A single proline sits in a loop amid the otherwise helical residues of this binding site. The target is an RloB domain-containing protein from Gammaproteobacteria, possibly just one domain of it, and the binder is a 112-residue nanobody. All structures and binding changes here come from a computational model; none has been observed in an experiment.

Target sequence: MSKPKRRAGRKSRRVSVTSLLIVGEGVHDRAFLNHMKGLYDDRHNGQTIKVESSDGGSPGNIIRAACKQKEAAYDRRFVLMDGDVEITEKDWSSAKKHGIEIIISNPVCLEGMLLSVLGERAGVDGSQCKAKLKPYLGGPPTNKASYEKSFPKPVLDETDKEEIVKLRALMSNSTQ

Starting nanobody: EVQLVESGGGLVQAGGSLRLSCVASGITVKDNALAWYRQPPGNERDWVATIVRKKTVYADSVKGRFTVSRDNAKNTLYLQMNSLEPEDTATYYCWDFTNKIWGQGTLVTVSS

Modelled complex:
């Protein structure tokens, strides 16, 4: 029997709610991040999580997406970027200036990183990584449910892949 | 339709060994994330082990004593349990993460 969400303590104590924004490069990143959110977001841990995508583009565009129209809303802001893209000094400076942390998917891209989680070799480029990952997905890569097939919580809990370690600590609102 | 059928449970003395089987139909054990869980008497189900392709992961309480494996030709998942302790007494279940299907379970009792 699942426990219902509790509201009993709201009136009797100060509620401190932190807000976390994670912006992925595209719709595949958003789908995977939402899959992880479903596994690690605990509504009772004092945090809300928003997952967005920048609809592709350069590192600068992804960083701007994390900045725009969100100036008042978020205590922590992260962006997830493919490892095969060049991040310029201006991009790094912009992220630092706005308090945005960058997580880089290695090797190559999101799909290459996920192949590494499974102990598989990444493809030589993003297109090959996507093709290699496809049999491990239960459906379209744009649907978070597709990642349940090969990336269940026990697999994501046990991996030492740095990107996943970071993301699960963030989403569970745990001290690293 | 997806179906998982566990077998191989029974009574065994502490320090003994037992091998559980989970026969799958409607999915392939080769391509899917599958897990063993156990439910001790009067308690919730606890995760034991997961296998996805080449990746195997274990709960700390069973690491080094239990081994998950599969036979793709028989479409069967195995749990080899060695150095059994009374605390391993439970009903053991096979789980398919994709279809969210449990097997019926098989009872393991470890006597001291």
């Amino acid at each position: 029997m699942s426990k219902p969400k509790r509201r009993a303590g709201r009136k009797s104590r100060r509620v401190s709610v932190t807000s976390l924004l994670i912006v992925g490069e595209g719709v595949h990143d958003r789908a995977f991040l939402n899959h992880m959110k479903g596994l690690y977001d605990d509504r009772h841990n004092g945090q809300t999580i928003k997952v967005e995508s920048s609809d592709g583009g350069s590192p600068g565009n992804i960083i701007r997406a994390a900045c725009k129209q969100k100036e008042a809303a978020y205590d922590r802001r992260f962006v997830l970027m493919d490892g095969d893209v060049e991040i310029t000094e201006k991009d790094w400076s912009s992220a630092k200036k706005h308090g945005i942390e960058i997580i880089i998917s290695n090797p190559v891209c999101l799909e290459g990183m996920l192949l590494s989680v499974l102990g598989e070799r990444a493809g030589v480029d993003g297109s090959q990584c996507k093709a290699k990952l496809k049999p491990y997905l239960g459906g379209p890569p744009t649907n978070k449910a597709s990642y349940e097939k090969s990336f269940p919580k026990p697999v994501l809990d046990e991996t030492d892949k740095e990107e996943i370690v970071k993301l699960r600590a963030l989403m569970s609102n745990s001290t690293q | 339709e997806v179906q998982l059928v566990e077998s191989g449970g029974g009574l065994v003395q502490a320090g003994g060994s037992l091998r559980l089987s989970c026969v799958a139909s409607g999915i392939t054990v080769k391509d899917n994330a599958l897990a063993w869980y156990r439910q001790p008497p009067g308690n919730e189900r606890d995760w034991v082990a997961t296998i996805v392709r080449k990746k195997t992961v274990y709960a700390d309480s069973v690491k080094g004593r239990f081994t998950v494996s599969r036979d793709n030709a028989k479409n069967t998942l195995y749990l080899q349990m060695n150095s059994l302790e009374p605390e391993d007494t439970a009903t053991y279940y096979c789980w398919d993460f994709t279809n969210k299907i449990w097997g019926q379970g098989t009872l393991v009792t470890v006597s001291s």

Numbering runs sequentially along each chain, not by an antibody scheme, so every residue numbered above 112 is the target's. The loop proline is P152. At the start, binder A33 in CDR1 rests against it and forms a backbone hydrogen bond with target K149. In CDR2, V52 meets target S150, R53 meets Y136, and V57 meets P154 and E158. Framework W47 lies against P154. In CDR3, F97 covers both prolines and K100 forms a salt bridge with E148.

Each mutant is made from, and compared with, the incumbent, meaning the best design so far.

## Mutant 1: T98I

Binder T98, in CDR3, only grazes target E148 and K149. Is the T98I mutant predicted to be a stronger binder?

Result: No, it is predicted to bind about as well, and the starting design stays. I98 settles against K149, while W47 gains contact with E158 and V52 with P152. These additions bring no clear benefit.

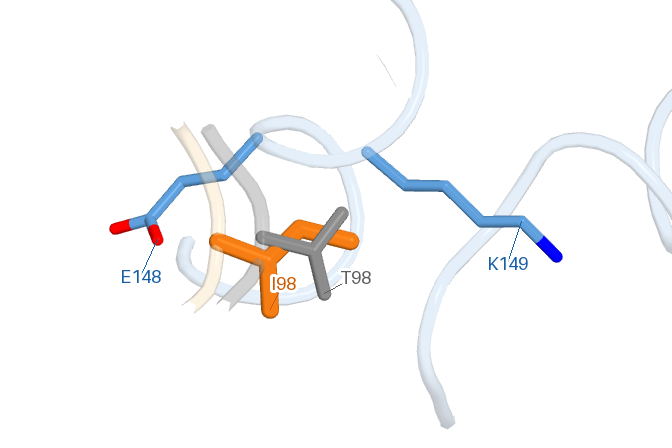
T98I beside target E148 and K149, with the old side chain gray, the new one orange and the target's residues blue. These views use one predicted model apiece and draw its polar contacts as dashes; the description keeps to bonds found in a majority of the models.

## Mutant 2: T50R, V52L, T98V

Binder T50 brushes target P154 and V155, V52 lies against S150, and T98 skims E148 and K149. Do T50R, V52L and T98V together weaken predicted binding?

Result: Yes, they do, so all three are dropped. The model cannot place this mutant reliably. Larger side chains at 50 and 52 may crowd the interface, but no single replacement can be blamed.

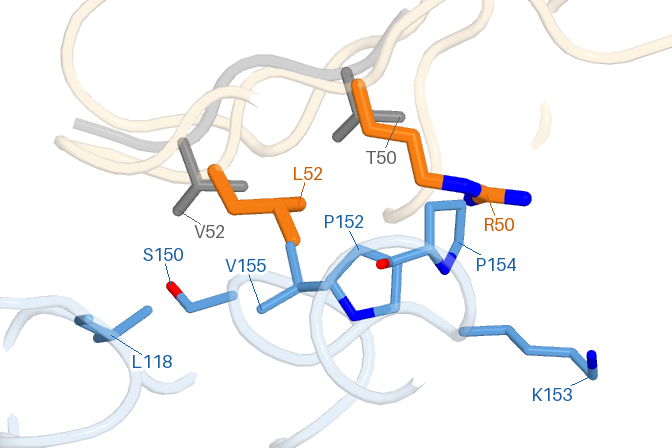
T50R and V52L, overlaid on the incumbent's pose, near target S150, P152, P154 and V155.

## Mutant 3: N32S

Binder N32, in CDR1, makes only glancing contact with target K149. Up, down or flat: how does N32S affect predicted binding?

Result: Down, and the incumbent stays. The mutant's position on the target is uncertain. So light a contact hardly explains the loss; perhaps asparagine helps shape CDR1.

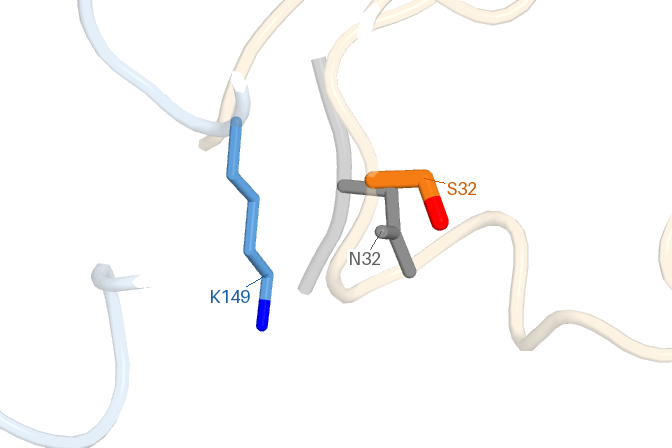
N32S beside target K149.

## Mutant 4: K55R

Binder K55, in CDR2, just reaches target V117 and L118. Is K55R predicted to be affinity-enhancing, affinity-reducing or neutral?

Result: Affinity-reducing in the model, so it is discarded. No dependable pose emerges. Arginine keeps the positive charge and adds a broad polar tip, which may sit poorly beside these hydrophobic residues.

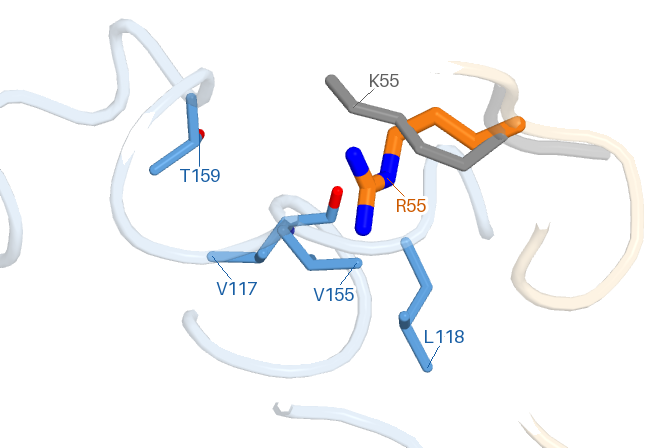
K55R, overlaid on the incumbent's pose, near target V117, L118 and V155.

## Mutant 5: V52A

Binder V52 rests against target S150. Does V52A impair predicted binding?

Result: Yes, predicted binding is impaired, and valine stays. The model finds no convincing placement. Alanine lacks valine's two branching methyl groups and probably leaves a gap at the interface.

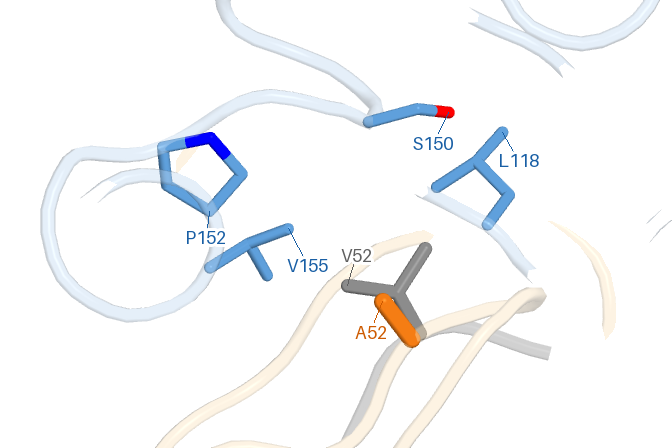
V52A, overlaid on the incumbent's pose, near target L118, S150, P152 and V155.

## Mutant 6: T98D

T98D puts a negative charge where binder T98 lightly touches target E148 and K149. Is this mutant expected to bind more strongly?

Result: No, it is expected to bind about as well, and is not kept. D98 lies against K149 without forming a salt bridge. Since isoleucine fares similarly, touching K149 from here seems to be worth little.

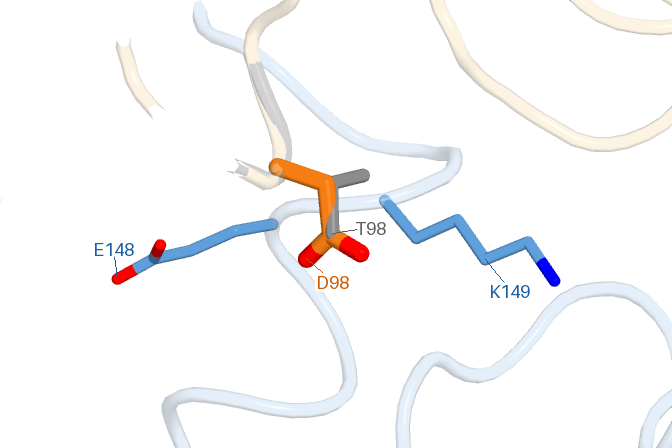
T98D beside target E148 and K149.

## Mutant 7: V52I, R53F, F97G

Binder V52 contacts target S150, R53 contacts Y136, and F97 covers P152 and P154. Do V52I, R53F and F97G together weaken predicted binding?

Result: Yes, they do, and the incumbent stands. The mutant has no trustworthy pose. Glycine removes the whole ring that lay over the prolines, a plausible cause, though this mutant cannot separate the three replacements.

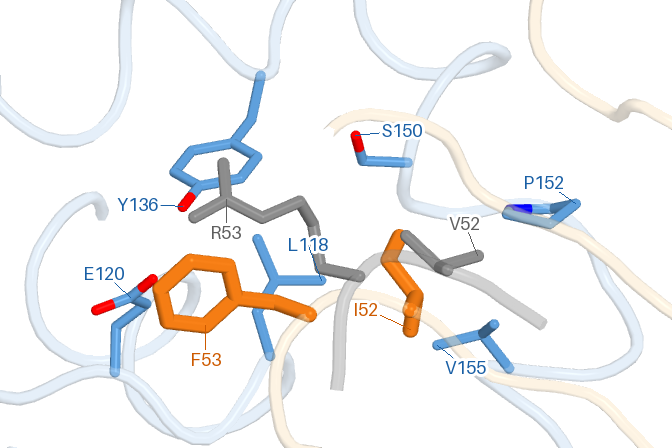
V52I and R53F near target Y136, S150, P152 and V155.

## Mutant 8: K55A

K55A shortens the binder lysine that skirts target V117 and L118. Does predicted binding go up, go down or stay flat?

Result: Down, so lysine stays. The placement is again uncertain. Removing the charge is apparently not enough; lysine's carbon chain may offer some nonpolar cover that alanine cannot.

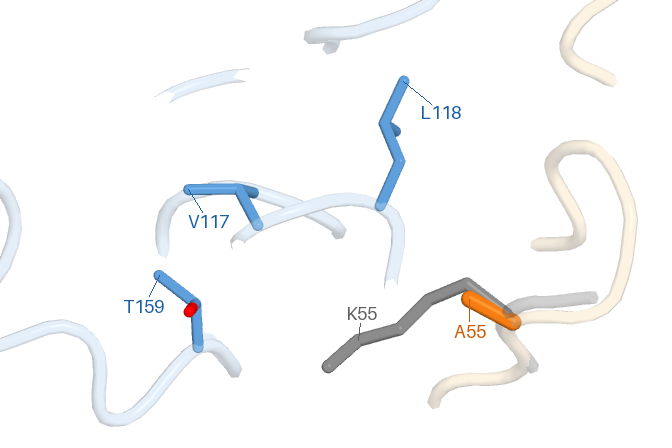
K55A, overlaid on the incumbent's pose, near target V117 and L118.

## Mutant 9: T98K

T98K brings a positive charge to binder position 98, where threonine grazes target E148 and K149. Would you classify its predicted effect as affinity-enhancing, affinity-reducing or neutral?

Result: Affinity-reducing, by prediction, and it is set aside. The model settles on no reliable pose. Isoleucine and aspartate are both tolerated here, so lysine's length or its repulsion from target K149 may be the trouble.

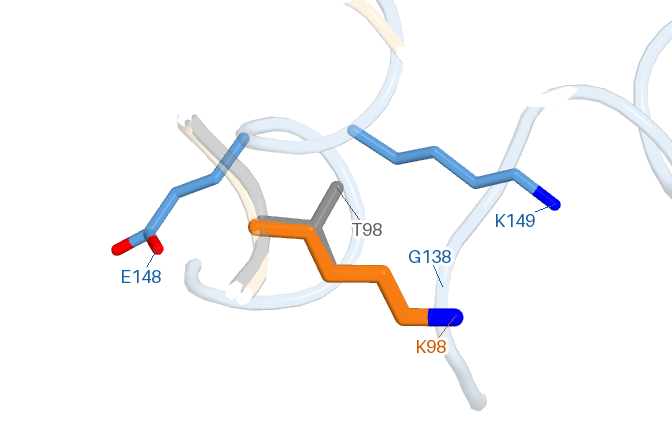
T98K, overlaid on the incumbent's pose, near target E148 and K149.

## Mutant 10: A33G

Binder A33 touches target P152 and shares a backbone hydrogen bond with K149. Does A33G impair binding in the model?

Result: No; predicted binding is left about intact, and with no gain alanine stays. G33 loses both interactions and merely brushes K149. The contacts do not explain why this costs so little.

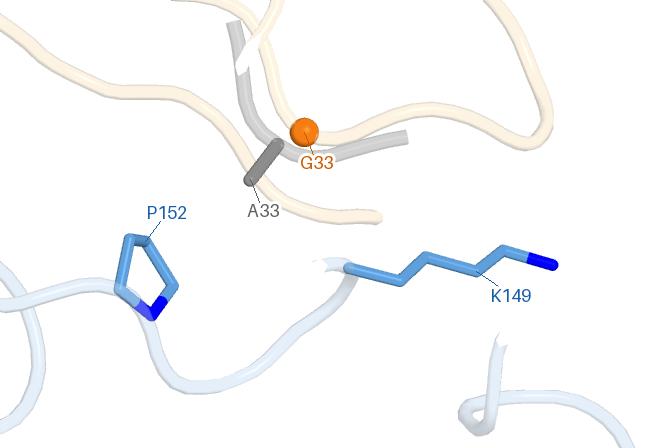
A33G beside target K149 and P152.

## Mutant 11: D31E, K55L, Y58F

Binder D31 lightly touches target K149, K55 skirts V117 and L118, and Y58 grazes E158. Is the mutant with D31E, K55L and Y58F predicted to be a stronger binder?

Result: Yes, stronger in the model, and it becomes the incumbent with all three replacements. L55 nestles against target L118 and V155, and W47 gains contact with E158. E31 and F58 touch their partners as faintly as their predecessors did. Leucine plausibly suits this hydrophobic patch, being uncharged and larger than alanine, but its contribution is not isolated.

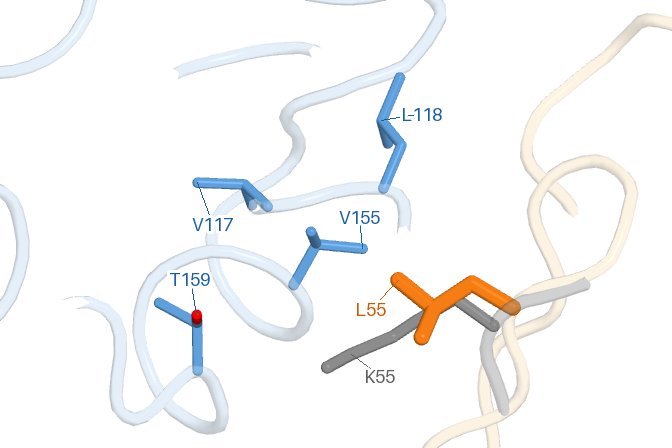
K55L near target V117, L118 and V155.

## Mutant 12: R53F

Binder R53 lies against target Y136. Does R53F, made alone on the new incumbent, weaken predicted binding?

Result: No, it greatly strengthens predicted binding and is carried forward. F53 keeps the contact with Y136 and adds one with K149. A flat, nonpolar ring probably fits well against both the tyrosine and the lysine's carbon chain, without bringing a positive charge near K149. The same replacement was part of mutant 7, where its companions or the earlier background may have hidden its value.

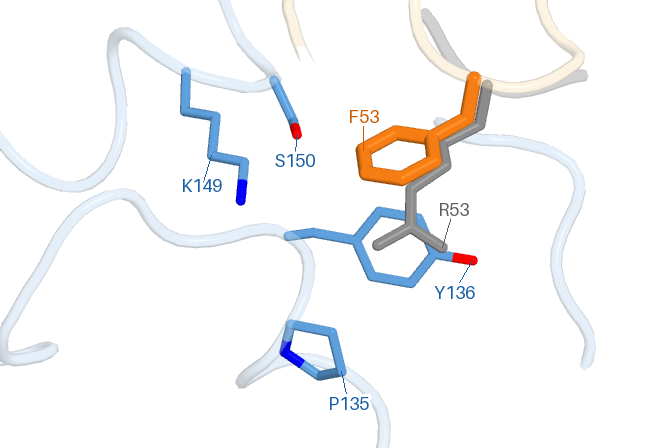
R53F near target P135, Y136, K149 and S150.

## Mutant 13: K30E, L55K, F58Y

Binder K30 has no lasting target contact, L55 sits against L118 and V155, and F58 brushes E158. Up, down or flat: how do K30E, L55K and F58Y together affect predicted binding?

Result: Down, by a large margin, so the incumbent is unchanged. K55 still contacts V155 but loses L118. Neither E30 nor Y58 holds a steady contact, while V52 gains one with V155. The loss fits a preference for leucine at 55, although the other two replacements could share the blame.

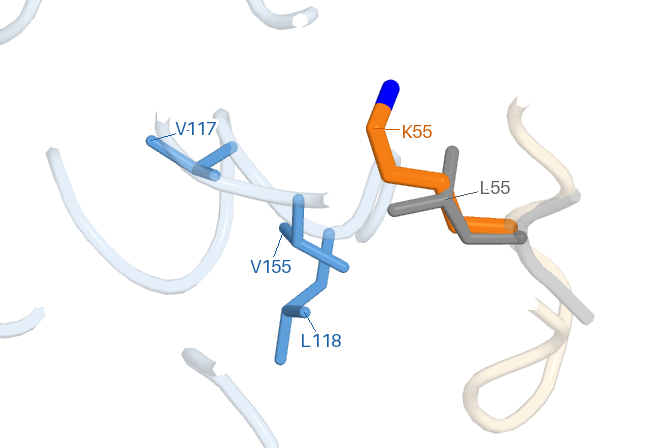
L55K near target V117, L118 and V155.

## Mutant 14: V29I

Binder V29, in CDR1, makes no consistent contact with the target. Is V29I expected to be affinity-enhancing, affinity-reducing or neutral?

Result: Affinity-enhancing in the model, and this mutant becomes the incumbent. I29 also stays off the target, but nearby binder E31 now forms a salt bridge with target K149. The extra carbon may adjust CDR1 so that the glutamate can reach its partner.

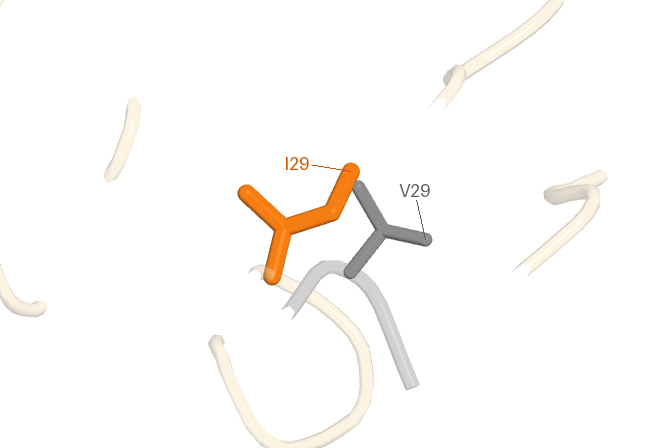
V29I, with no target residue close enough to be drawn.

## Mutant 15: A33L, F53Y, F97N

Binder A33 rests against target P152, F53 against Y136 and K149, and F97 against P152 and P154. Do A33L, F53Y and F97N together impair predicted binding?

Result: Yes, predicted binding is severely impaired, and none is kept. The model cannot position the mutant with confidence. Leucine may crowd P152, tyrosine's hydroxyl may lack a partner, and asparagine offers the prolines little nonpolar surface. Any of these could contribute.

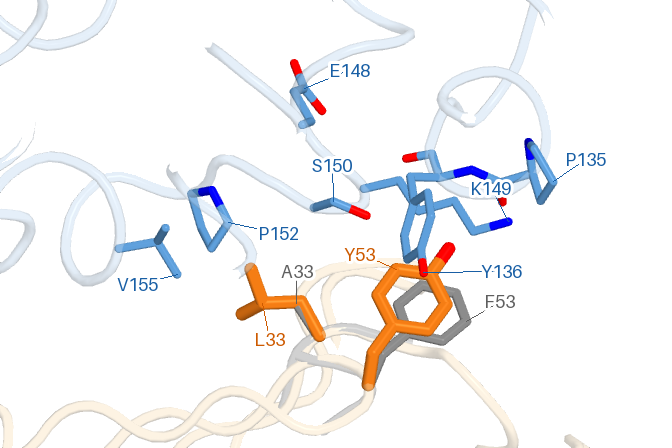
F53Y and A33L, overlaid on the incumbent's pose, near target Y136, K149, S150 and P152.

## Mutant 16: A33S, L55T, F97L

Binder A33 touches target P152, L55 meets L118 and V155, and F97 spans P152 and P154. Is the mutant with A33S, L55T and F97L predicted to bind more strongly?

Result: No, it is predicted to be a far weaker binder and is discarded. Its pose is uncertain. Each replacement gives up some nonpolar character or bulk, so the loss may be cumulative. Every mutant lacking F97 has fared worse, but always with other changes present.

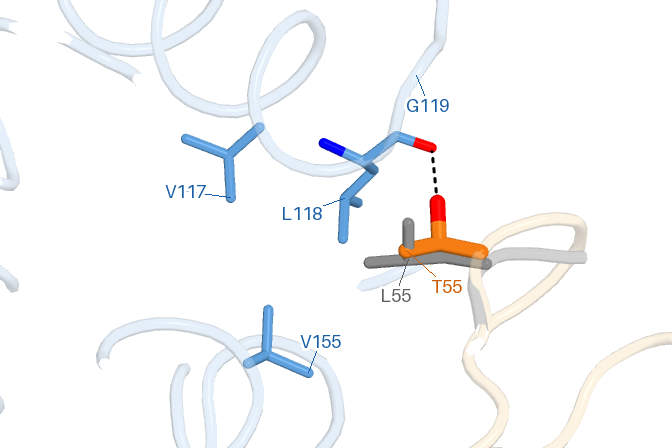
L55T near target V117, L118 and V155.

## Mutant 17: V57N

Binder V57, in CDR2, lies against target E158. Does V57N weaken predicted binding?

Result: Yes, it does, and greatly, so valine stays. No reliable pose is found. Although glutamate is charged, valine probably rests on its nonpolar stem, close to P154, where a polar amide would be a poor substitute.

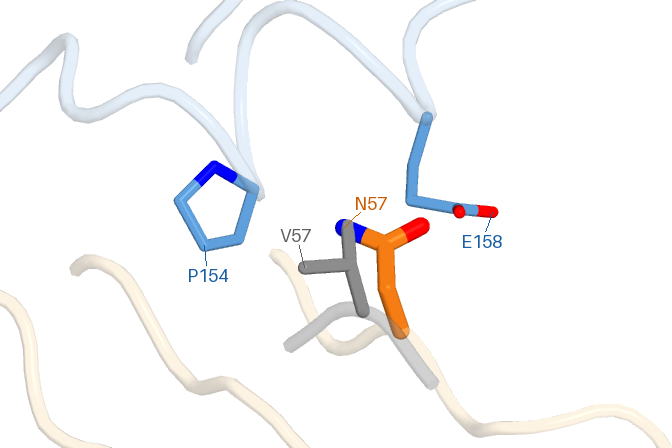
V57N near target P154 and E158.

## What the predictions favor

The best design is mutant 14, carrying V29I, D31E, R53F, K55L and Y58F. It is predicted to bind far better than the starting nanobody, and its interface is modelled with confidence.

Final nanobody: EVQLVESGGGLVQAGGSLRLSCVASGITIKENALAWYRQPPGNERDWVATIVFKLTVFADSVKGRFTVSRDNAKNTLYLQMNSLEPEDTATYYCWDFTNKIWGQGTLVTVSS

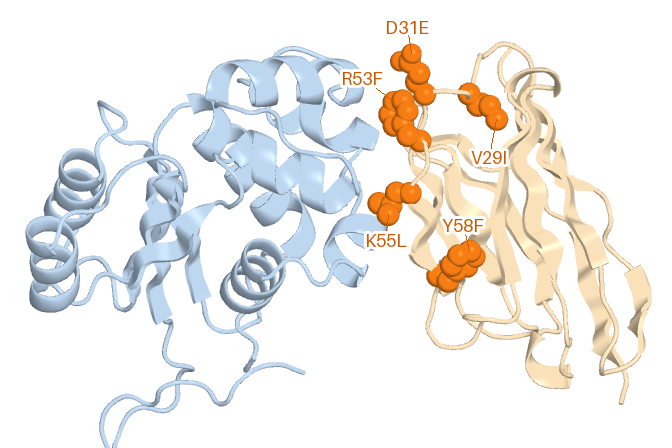
The whole final complex, with the target pale blue, the binder pale orange and the side chains that differ from the start shown as orange spheres.

The predictions favor a nonpolar center. The clearest gain comes from phenylalanine at binder position 53, against target Y136 and K149. Valine is preferred over alanine at 52, against S150 and P152, and strongly over asparagine at 57, against E158. Leucine at 55 covers L118 and V155, and F97 covers P152 and P154, though support for both comes from combined replacements. W47 adds an aromatic surface against P154 and E158, and a small residue suffices at 33.

Complementary charges surround this center: binder E31 pairs with target K149, K100 with E148, and framework K63 with E158. Framework D60 also lies near E158, an untested pairing of like charges. Within CDR1, the predictions favor I29 and the original N32, although neither makes much direct contact.

The changes to avoid, on these predictions, are shrinking position 52, placing a polar amide at 57, using arginine or alanine at 55, and putting lysine at 98. Giving up the aromatic ring at 97 also looks risky.